The target was a bacterial DUF465 domain-containing protein.

Target sequence: MEKADEELVARWIDHDPELRRHIEEHQDFERQLEEYNRRAYLTADETVERRRIQKLKLAGRDRIEQILARYRAKEKSV

Starting nanobody (VHH), numbered sequentially along its chain: EVQLLESGGGLVQPGGSLRLSCAASGFTISLFIMSWVRQAPGKGPEWVSGISQFTGKTYYADSVKGRFTISRDNSKNTLYLQMNSLRAEDTAVYYCARTLSPYTADNIHYRGQGTLVTVSS

Predicted complex (target, then binder):
């Protein structure tokens, strides 16, 4: 996420439950991926699970970007 | 209820070091931009340092760059400021703040009661 996106999130996260949910999921996915990435070895099942989480994280990020685009438009019109 | 509780202030000689802590409750610090702001007696608030919630990118005022380090421990929901090579001009009440920007004292959402740092020979 870019610097401007972080400021928008800080501004709106307490006012938008959908945004909050996606942000919290994104952080949880990052935490899980960091744990996998610290390991010297992954089992075949763990490698599949890491890939699944990576895909979910990307989808969640796209959703967050859609929400933030609406807020960017609001701030320009004012 | 959002609360921020600063600690670790005190009296220190020039060139000394202190580590400030800020225990957060009522919110998860990893979701928000966190900052340190200080206020010397008789002066307005001065932004010191900030940390972005997602990238973890850190920002510092020119007056503290190279001497102060902002960090956080998300598992303890705690923000830190390591202050090295302290100078008399660093004397101030230091506030932990939840802010809307990591590089300005404007738009403070919440701040604590502060912890006093006195740098005196």
């Amino acid at each position: 996420m870019e610097k401007a996106d972080e400021e928008l999130v800080a501004r709106w996260i307490d006012h938008d439950p959908e945004l909050r949910r996606h942000i919290e999921e994104h952080q949880d996915f990052e935490r899980q991926l960091e744990e996998y990435n610290r390991r010297a070895y992954l089992t075949a099942d763990e490698t599949v699970e890491r890939r699944r989480i990576q895909k979910l994280k990307l989808a969640g990020r796209d959703r967050i970007e859609q929400i933030l685009a609406r807020y960017r438009a609001k701030e320009k019109s004012v | 209820e959002v609360q921020l509780l600063e600690s670790g202030g005190g009296l220190v000689q020039p060139g000394g070091s202190l580590r400030l802590s800020c225990a957060a409750s009522g919110f998860t610090i990893s979701l928000f931009i966190m900052s340190w702001v200080r206020q010397a007696p008789g002066k307005g608030p001065e932004w010191v340092s900030g940390i972005s919630q997602f990238t973890g990118k850190t920002y510092y005022a020119d007056s503290v760059k190279g001497r102060f380090t902002i960090s956080r421990d998300n598992s303890k929901n705690t923000l830190y400021l390591q202050m090295n090579s302290l100078r008399a001009e660093d004397t101030a009440v230091y506030y932990c703040a939840r802010t809307l920007s990591p590089y300005t004292a404007d738009n403070i959402h919440y701040r604590g009661q502060g912890t006093l740092v006195t740098v005196s020979s």

All structures and effects of sequence changes were inferred from computer predictions rather than measured.

## Trial 1: Ser30, Ser52 and Gln53

The starting nanobody, the first parent, received p.Ser30Gly/p.Ser52Gly/p.Gln53Tyr. Its Ser30 had hydrogen-bonded to target Gln27, and Ser52 and Gln53 to target Glu6. The predicted effect was strongly negative. No reliable binding pose emerged, possibly because the polar side chains making those bonds were all removed together.

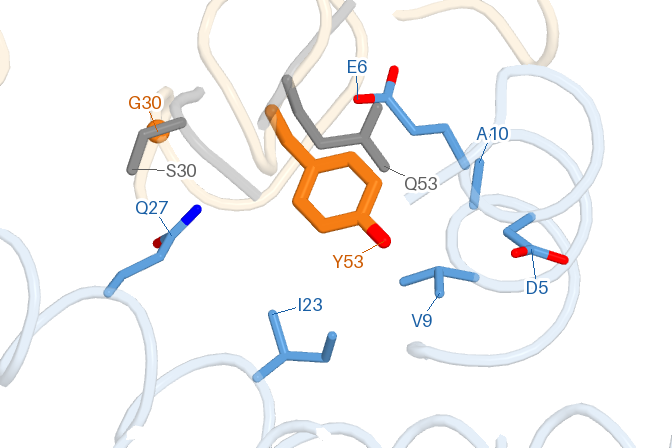
The replacements p.Gln53Tyr/p.Ser30Gly, with old side chains in gray, new ones in orange, and target residues including Glu6 and Gln27 in blue. Here and below, any dashes link polar atoms that lie close in one sampled model; the text follows the consensus of the predictions, so the two can differ.

## Trial 2: Ser52 and Phe54

In the binder's CDR2 loop, p.Ser52Asp/p.Phe54Asn replaced a serine bonded to target Glu6 and a ring resting against target Met1, Glu6, Val9, Ile23 and Gln27. The variant came out far behind in the prediction and could not be placed with confidence. Aspartate may have repelled Glu6, and asparagine probably suited the partly hydrophobic patch poorly.

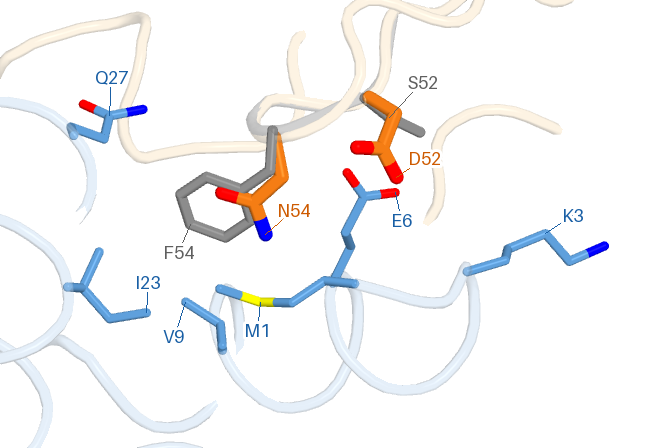
The p.Phe54Asn/p.Ser52Asp variant laid onto the parent's pose, near target Met1, Glu6, Val9 and Ile23.

## Trial 3: Ser101

The replacement p.Ser101Pro altered a CDR3 residue that only grazed target Glu7. It was predicted to destabilize the complex greatly, leaving the pose uncertain. So slight a contact did not explain this, but proline restricts the backbone and may have distorted the loop.

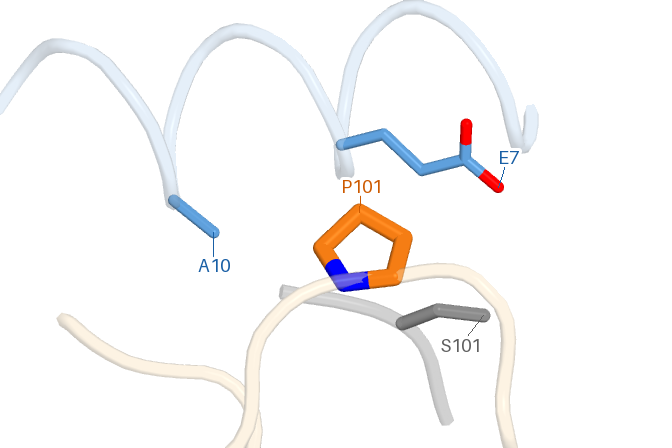
The site of p.Ser101Pro, with target Glu7 and Ala10.

## Trial 4: Thr55

Binder Thr55, changed by p.Thr55Ser, had hydrogen-bonded to target Glu6 through both backbone and side chain. The predicted effect was positive, and the variant became the parent. Serine kept those bonds, while binder Ser101 gained a hydrogen bond to target Glu7 and binder Leu31 lost contact with target Glu24. Dropping the methyl group while keeping the hydroxyl may have let the loop settle more comfortably.

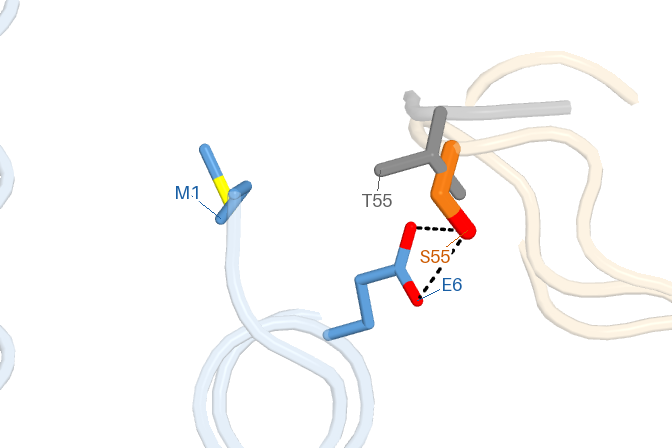
The site of p.Thr55Ser, with target Met1 and Glu6.

## Trial 5: Leu31, Ser101 and Pro102

Next came p.Leu31His/p.Ser101Arg/p.Pro102Met. Binder Leu31 had leaned on target Ile13 and Gln27, while Ser101 hydrogen-bonded to target Glu7 and Pro102 packed against it. The variant was expected to be a much weaker binder than the parent. Without a trustworthy pose the cause remained open, though poorer hydrophobic packing or a crowded CDR3 was plausible.

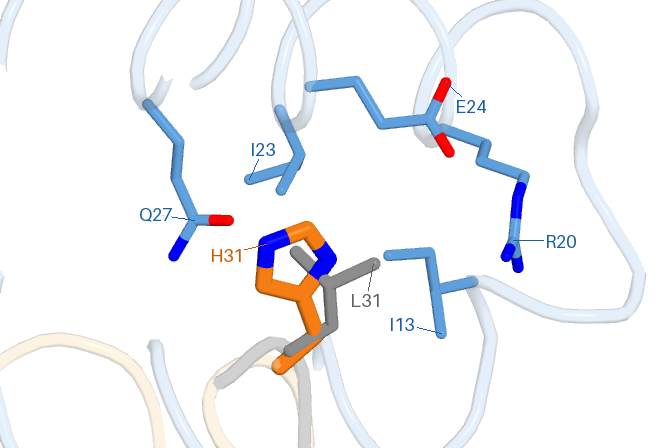
The p.Leu31His site, with the variant laid onto the parent's pose, near target Ile13, Glu24 and Gln27.

## Trial 6: Ser52 and Tyr103

The pair p.Ser52Leu/p.Tyr103Arg replaced a serine hydrogen-bonded to target Glu6 and a tyrosine that lay against target Lys3 and Glu7, hydrogen-bonding to the latter. It came out ahead in the prediction, and both replacements were carried forward. Binder Leu52 packed against target Lys3 and Glu6, whereas Arg103 made no lasting contact. Binder Gln53 added a backbone hydrogen bond to Glu6, and Pro102 reached Lys3. Charged residues have hydrocarbon stems that leucine can cover, a possible source of the gain, although this trial did not separate the two replacements.

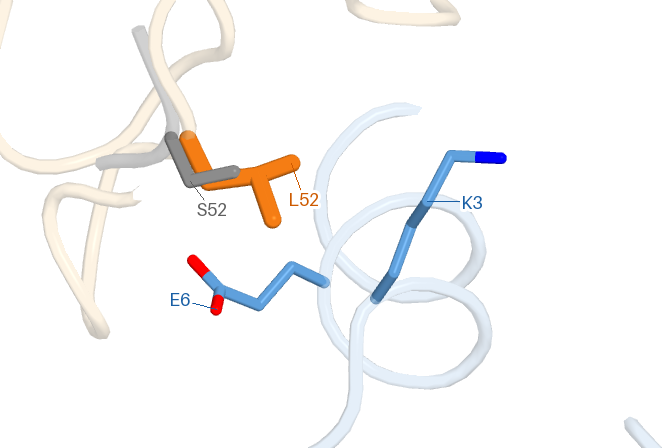
The site of p.Ser52Leu, with target Lys3 and Glu6.

## Trial 7: Gln53 and Phe54

With p.Gln53Thr/p.Phe54Tyr, the binder changed two residues bonded to target Glu6, the second also covering the patch around target Val9 and Ile23. This was expected to hurt greatly. The nanobody adopted a different pose, with Thr53 making no consistent contact and Tyr54 hydrogen-bonding to target Glu49 and resting on target Arg52. The move suggested that the altered loop no longer fitted its original site.

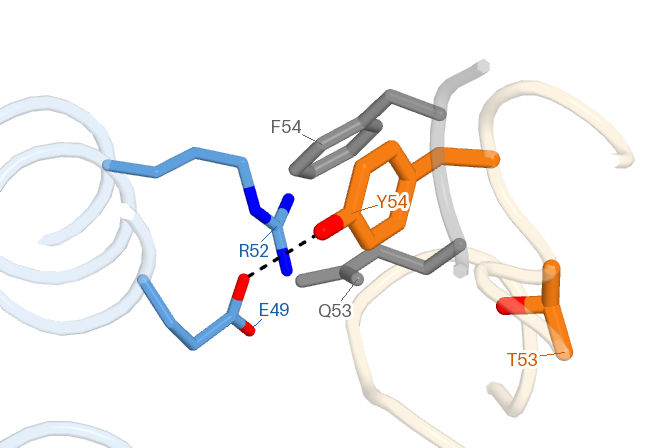
The p.Phe54Tyr/p.Gln53Thr sites, with the parent laid onto the new pose, near target Glu49 and Arg52.

## Trial 8: Gln53

On its own, p.Gln53Leu replaced a glutamine that packed against target Glu6 and hydrogen-bonded to it, including to its backbone. The prediction put the variant far behind, with no dependable pose. Leucine is similar in size but lacks the amide, so the side chain's hydrogen bond probably mattered.

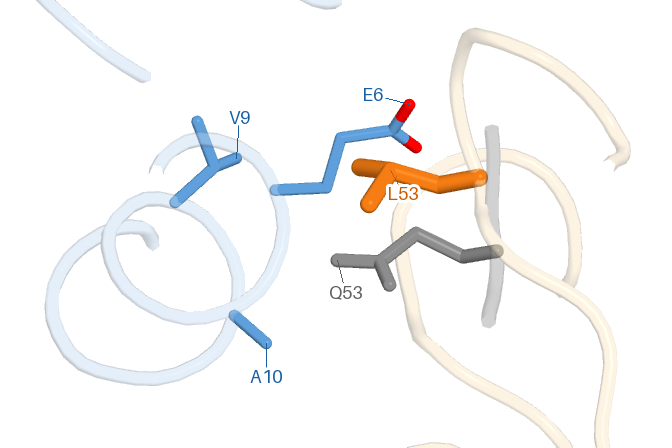
The site of p.Gln53Leu, with target Glu6, Val9 and Ala10.

## Trial 9: Gln53 and Ser101

The replacements p.Gln53Thr/p.Ser101Asn affected hydrogen-bonding partners of target Glu6 and Glu7, respectively. Together they were predicted to destabilize the complex severely, and no clear pose formed. Both new residues were polar, suggesting that reach and geometry also counted at one or both positions.

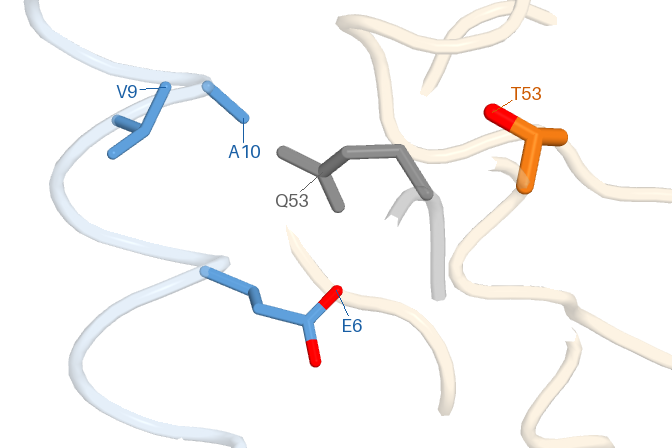
The p.Gln53Thr site, with the variant laid onto the parent's pose, near target Glu6, Val9 and Ala10.

## Trial 10: Phe32, Pro102 and His109

Before p.Phe32Tyr/p.Pro102Ile/p.His109Gln, binder Phe32 touched target Ile13 and Asp14, Pro102 touched target Lys3 and Glu7, and His109 had no regular partner. The set was predicted to stabilize the complex and gave the new parent.

Tyr32 kept the ring's packing and added hydrogen bonds to target Asp14 and Arg20. The backbone of Ile102 bonded to target Glu7 as binder Ser101 lost its bond there. Binder Gln109 brushed Asp14, and binder Arg103 approached the like-charged target Lys3. The new tyrosine hydroxyl offered a plausible explanation, but its contribution was not isolated.

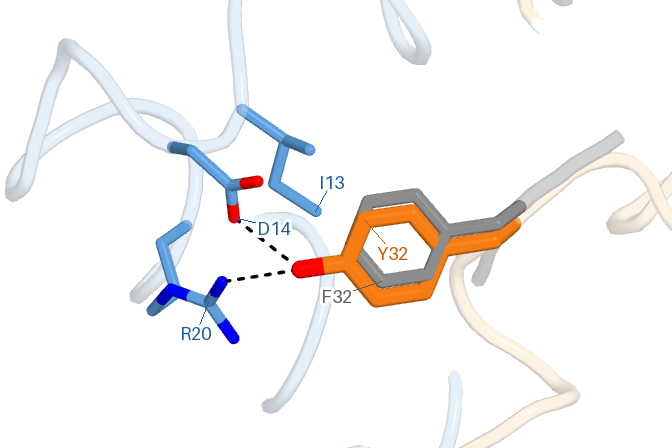
The site of p.Phe32Tyr, with target Ile13, Asp14 and Arg20.

## Trial 11: Leu52

The reversion p.Leu52Ser removed the leucine lying against target Lys3 and Glu6. Its predicted effect was negative. Ser52 touched and hydrogen-bonded to Glu6, binder Tyr59 bonded there too, and new bonds formed to target Gln27. However, binder Gln53 and Phe54 lost their backbone bonds to Glu6. Leucine's bulk may have positioned CDR2 in a way that other hydrogen bonds could not make up for.

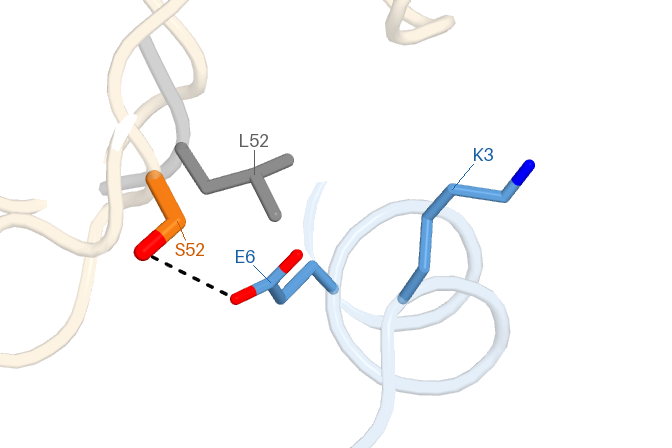
The site of p.Leu52Ser, with target Lys3 and Glu6.

## Trial 12: Leu31, Leu52 and Gln53

This trial combined p.Leu31Lys/p.Leu52Asn/p.Gln53Lys. In the parent, Leu31 contacted target Glu24 and Gln27, Leu52 covered target Lys3 and Glu6, and Gln53 bonded to Glu6. Much weaker binding was expected, and the pose was unresolved. Adding positive charges near acidic residues apparently could not substitute for the leucines' packing and the glutamine's bonding.

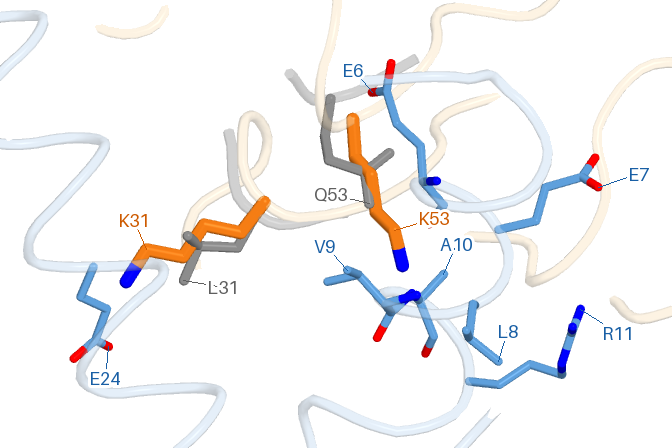
The p.Gln53Lys/p.Leu31Lys sites, with the variant laid onto the parent's pose, near target Glu6, Glu7 and Glu24.

## Trial 13: Ser30, Ser55 and Leu100

The set p.Ser30Thr/p.Ser55His/p.Leu100Arg changed serines bonded to target Gln27 and Glu6, respectively, and a leucine resting on target Ala10 and Arg11. It fell far behind in the prediction. Thr30 added a side-chain bond to Gln27, but His55 lost Glu6 and only skimmed target Glu30, while Arg100 retained Arg11 alone. The lost Glu6 bonds and the pairing of positive charges were both likely costs.

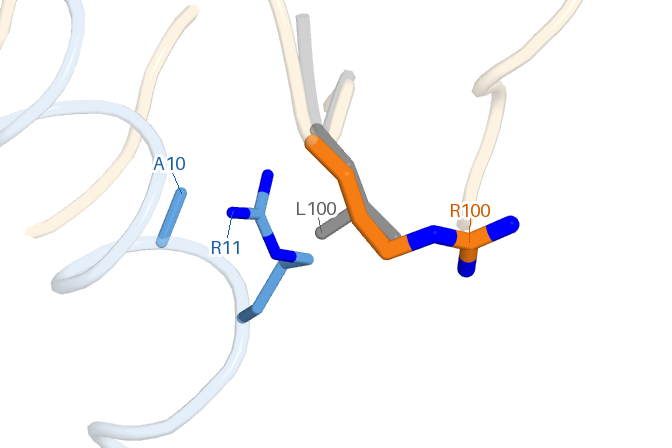
The site of p.Leu100Arg, with target Ala10 and Arg11.

## Trial 14: Leu52, Thr99 and Ser101

In p.Leu52Ser/p.Thr99Glu/p.Ser101Tyr, the outgoing leucine had covered target Lys3 and Glu6, the threonine had grazed target Ala10, and the serine had touched target Glu7. The predicted effect was strongly negative. Tyr101 lay against Glu7 and hydrogen-bonded to target Arg11, Ser52 bonded to Glu6, and Glu99 stayed marginal. Binder Gln53 again lost its backbone bond to Glu6. Since p.Leu52Ser alone had cost less, the added charge or bulk in CDR3 probably contributed.

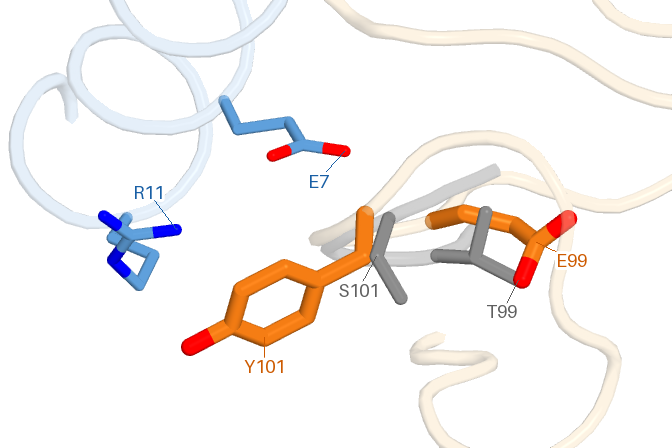
The sites of p.Ser101Tyr/p.Thr99Glu, with target Glu7 and Arg11.

## Trial 15: Arg98

Binder Arg98 had formed a salt bridge with target Asp14 before p.Arg98His. The replacement was predicted to destabilize the complex greatly. His98 found no stable partner, and the pose shifted. Shorter and mostly uncharged, histidine presumably could not anchor this edge of the interface.

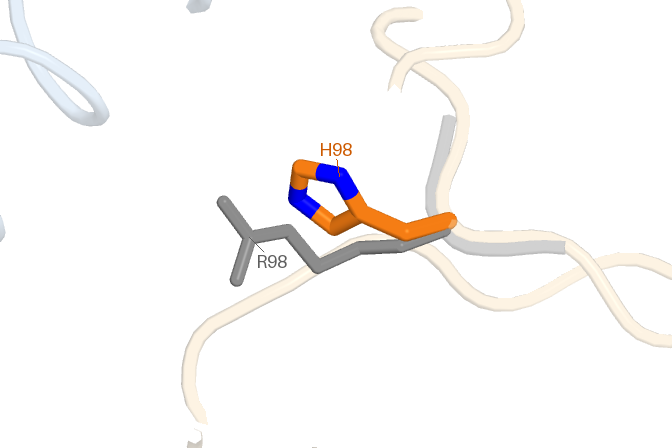
The site of p.Arg98His, with the parent laid onto the new pose.

## Trial 16: Phe54

The replacement p.Phe54Leu removed the ring that contacted target Met1, Glu6, Val9, Ile23 and Gln27. It was expected to help, and the variant became the parent. Leu54 kept Met1, Ile23 and Glu6, including the backbone bond, and exchanged Val9 and Gln27 for target His26. Binder Gln53 gained a backbone bond to Gln27 but stopped packing against Glu6. A smaller side chain that remained hydrophobic may have fitted this patch better.

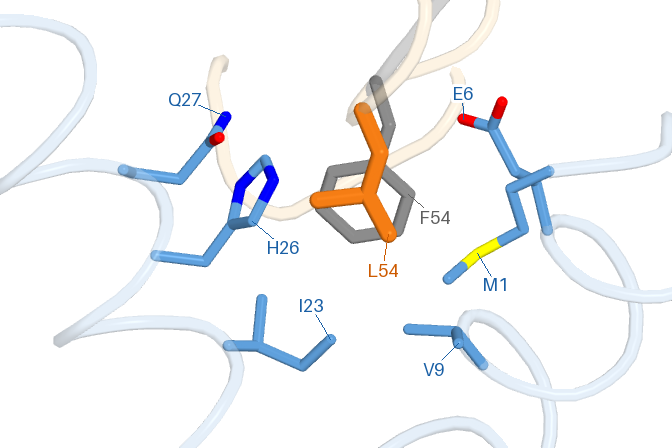
The site of p.Phe54Leu, with target Met1, Glu6, Val9, Ile23, His26 and Gln27.

## Trial 17: Lys57

In p.Lys57Asn, the outgoing CDR2 lysine had no persistent target contact. The predicted effect was about neutral, so the parent was retained. Asn57 also stayed clear of the target, which probably explained the tolerance, although binder Ser30 gained packing against target Gln27.

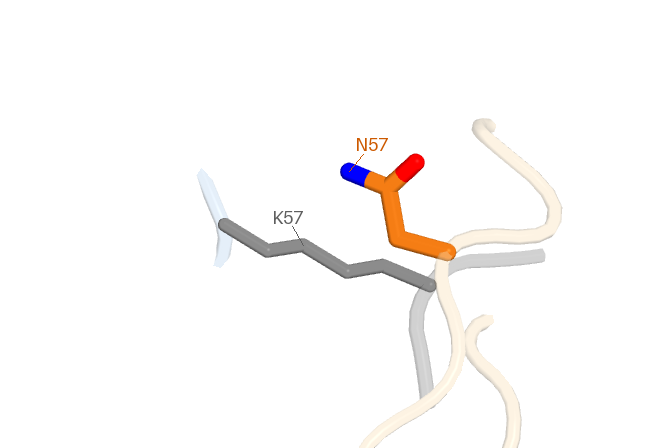
The site of p.Lys57Asn, with no target residue close enough to show.

## Trial 18: Thr99

The replacement p.Thr99Ala shortened a binder residue in faint contact with target Ala10. The variant came out roughly level in the prediction and was not carried forward. Ala99 made the same light contact, and binder Ile102 reached target Lys3. The threonine's hydroxyl and extra bulk seemed to add little.

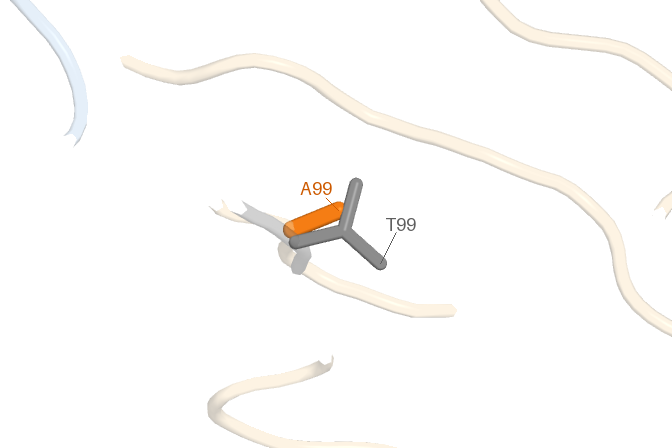
The site of p.Thr99Ala, with no target residue close enough to show.

## What the predictions favored

The best design came from trial 16 and carried p.Phe32Tyr/p.Ser52Leu/p.Phe54Leu/p.Thr55Ser/p.Pro102Ile/p.Tyr103Arg/p.His109Gln. Its interface was modelled with confidence, and it was expected to be a much stronger binder than the starting nanobody.

Final sequence: EVQLLESGGGLVQPGGSLRLSCAASGFTISLYIMSWVRQAPGKGPEWVSGILQLSGKTYYADSVKGRFTISRDNSKNTLYLQMNSLRAEDTAVYYCARTLSIRTADNIQYRGQGTLVTVSS

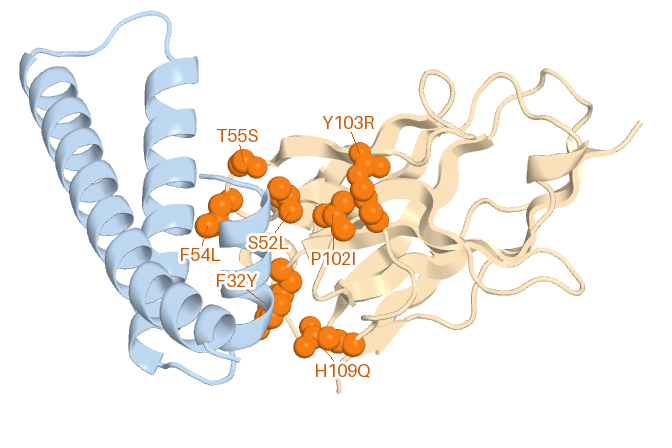
The final complex, with the target in pale blue, the binder in pale orange, and side chains that differ from the start as orange spheres.

The predictions favored a CDR2 loop fitted around target Glu6. That meant glutamine at binder position 53 and a small hydroxyl side chain at 55 for hydrogen bonding, with leucine at 52 against target Lys3 and Glu6 and leucine at 54 against target Met1, Ile23 and His26.

Around target Asp14, they favored a long, positive side chain at binder position 98. The best design also placed a hydrogen-bonding aromatic residue there, Tyr32, though it arrived with other replacements. Hydrophobic binder residues Leu31, Ile33 and Leu100 covered the target's helices, while the small Ser101 and the backbone of Ile102 met target Glu7.

The clearest things to avoid in the binder were serine at 52, leucine at 53, histidine at 98 and proline at 101, each unfavorable alone in the predictions. Polar or charged replacements at 31, 54 and 100, and larger residues at 55 and 101, appeared only in unfavorable combinations, so the case against each was less certain.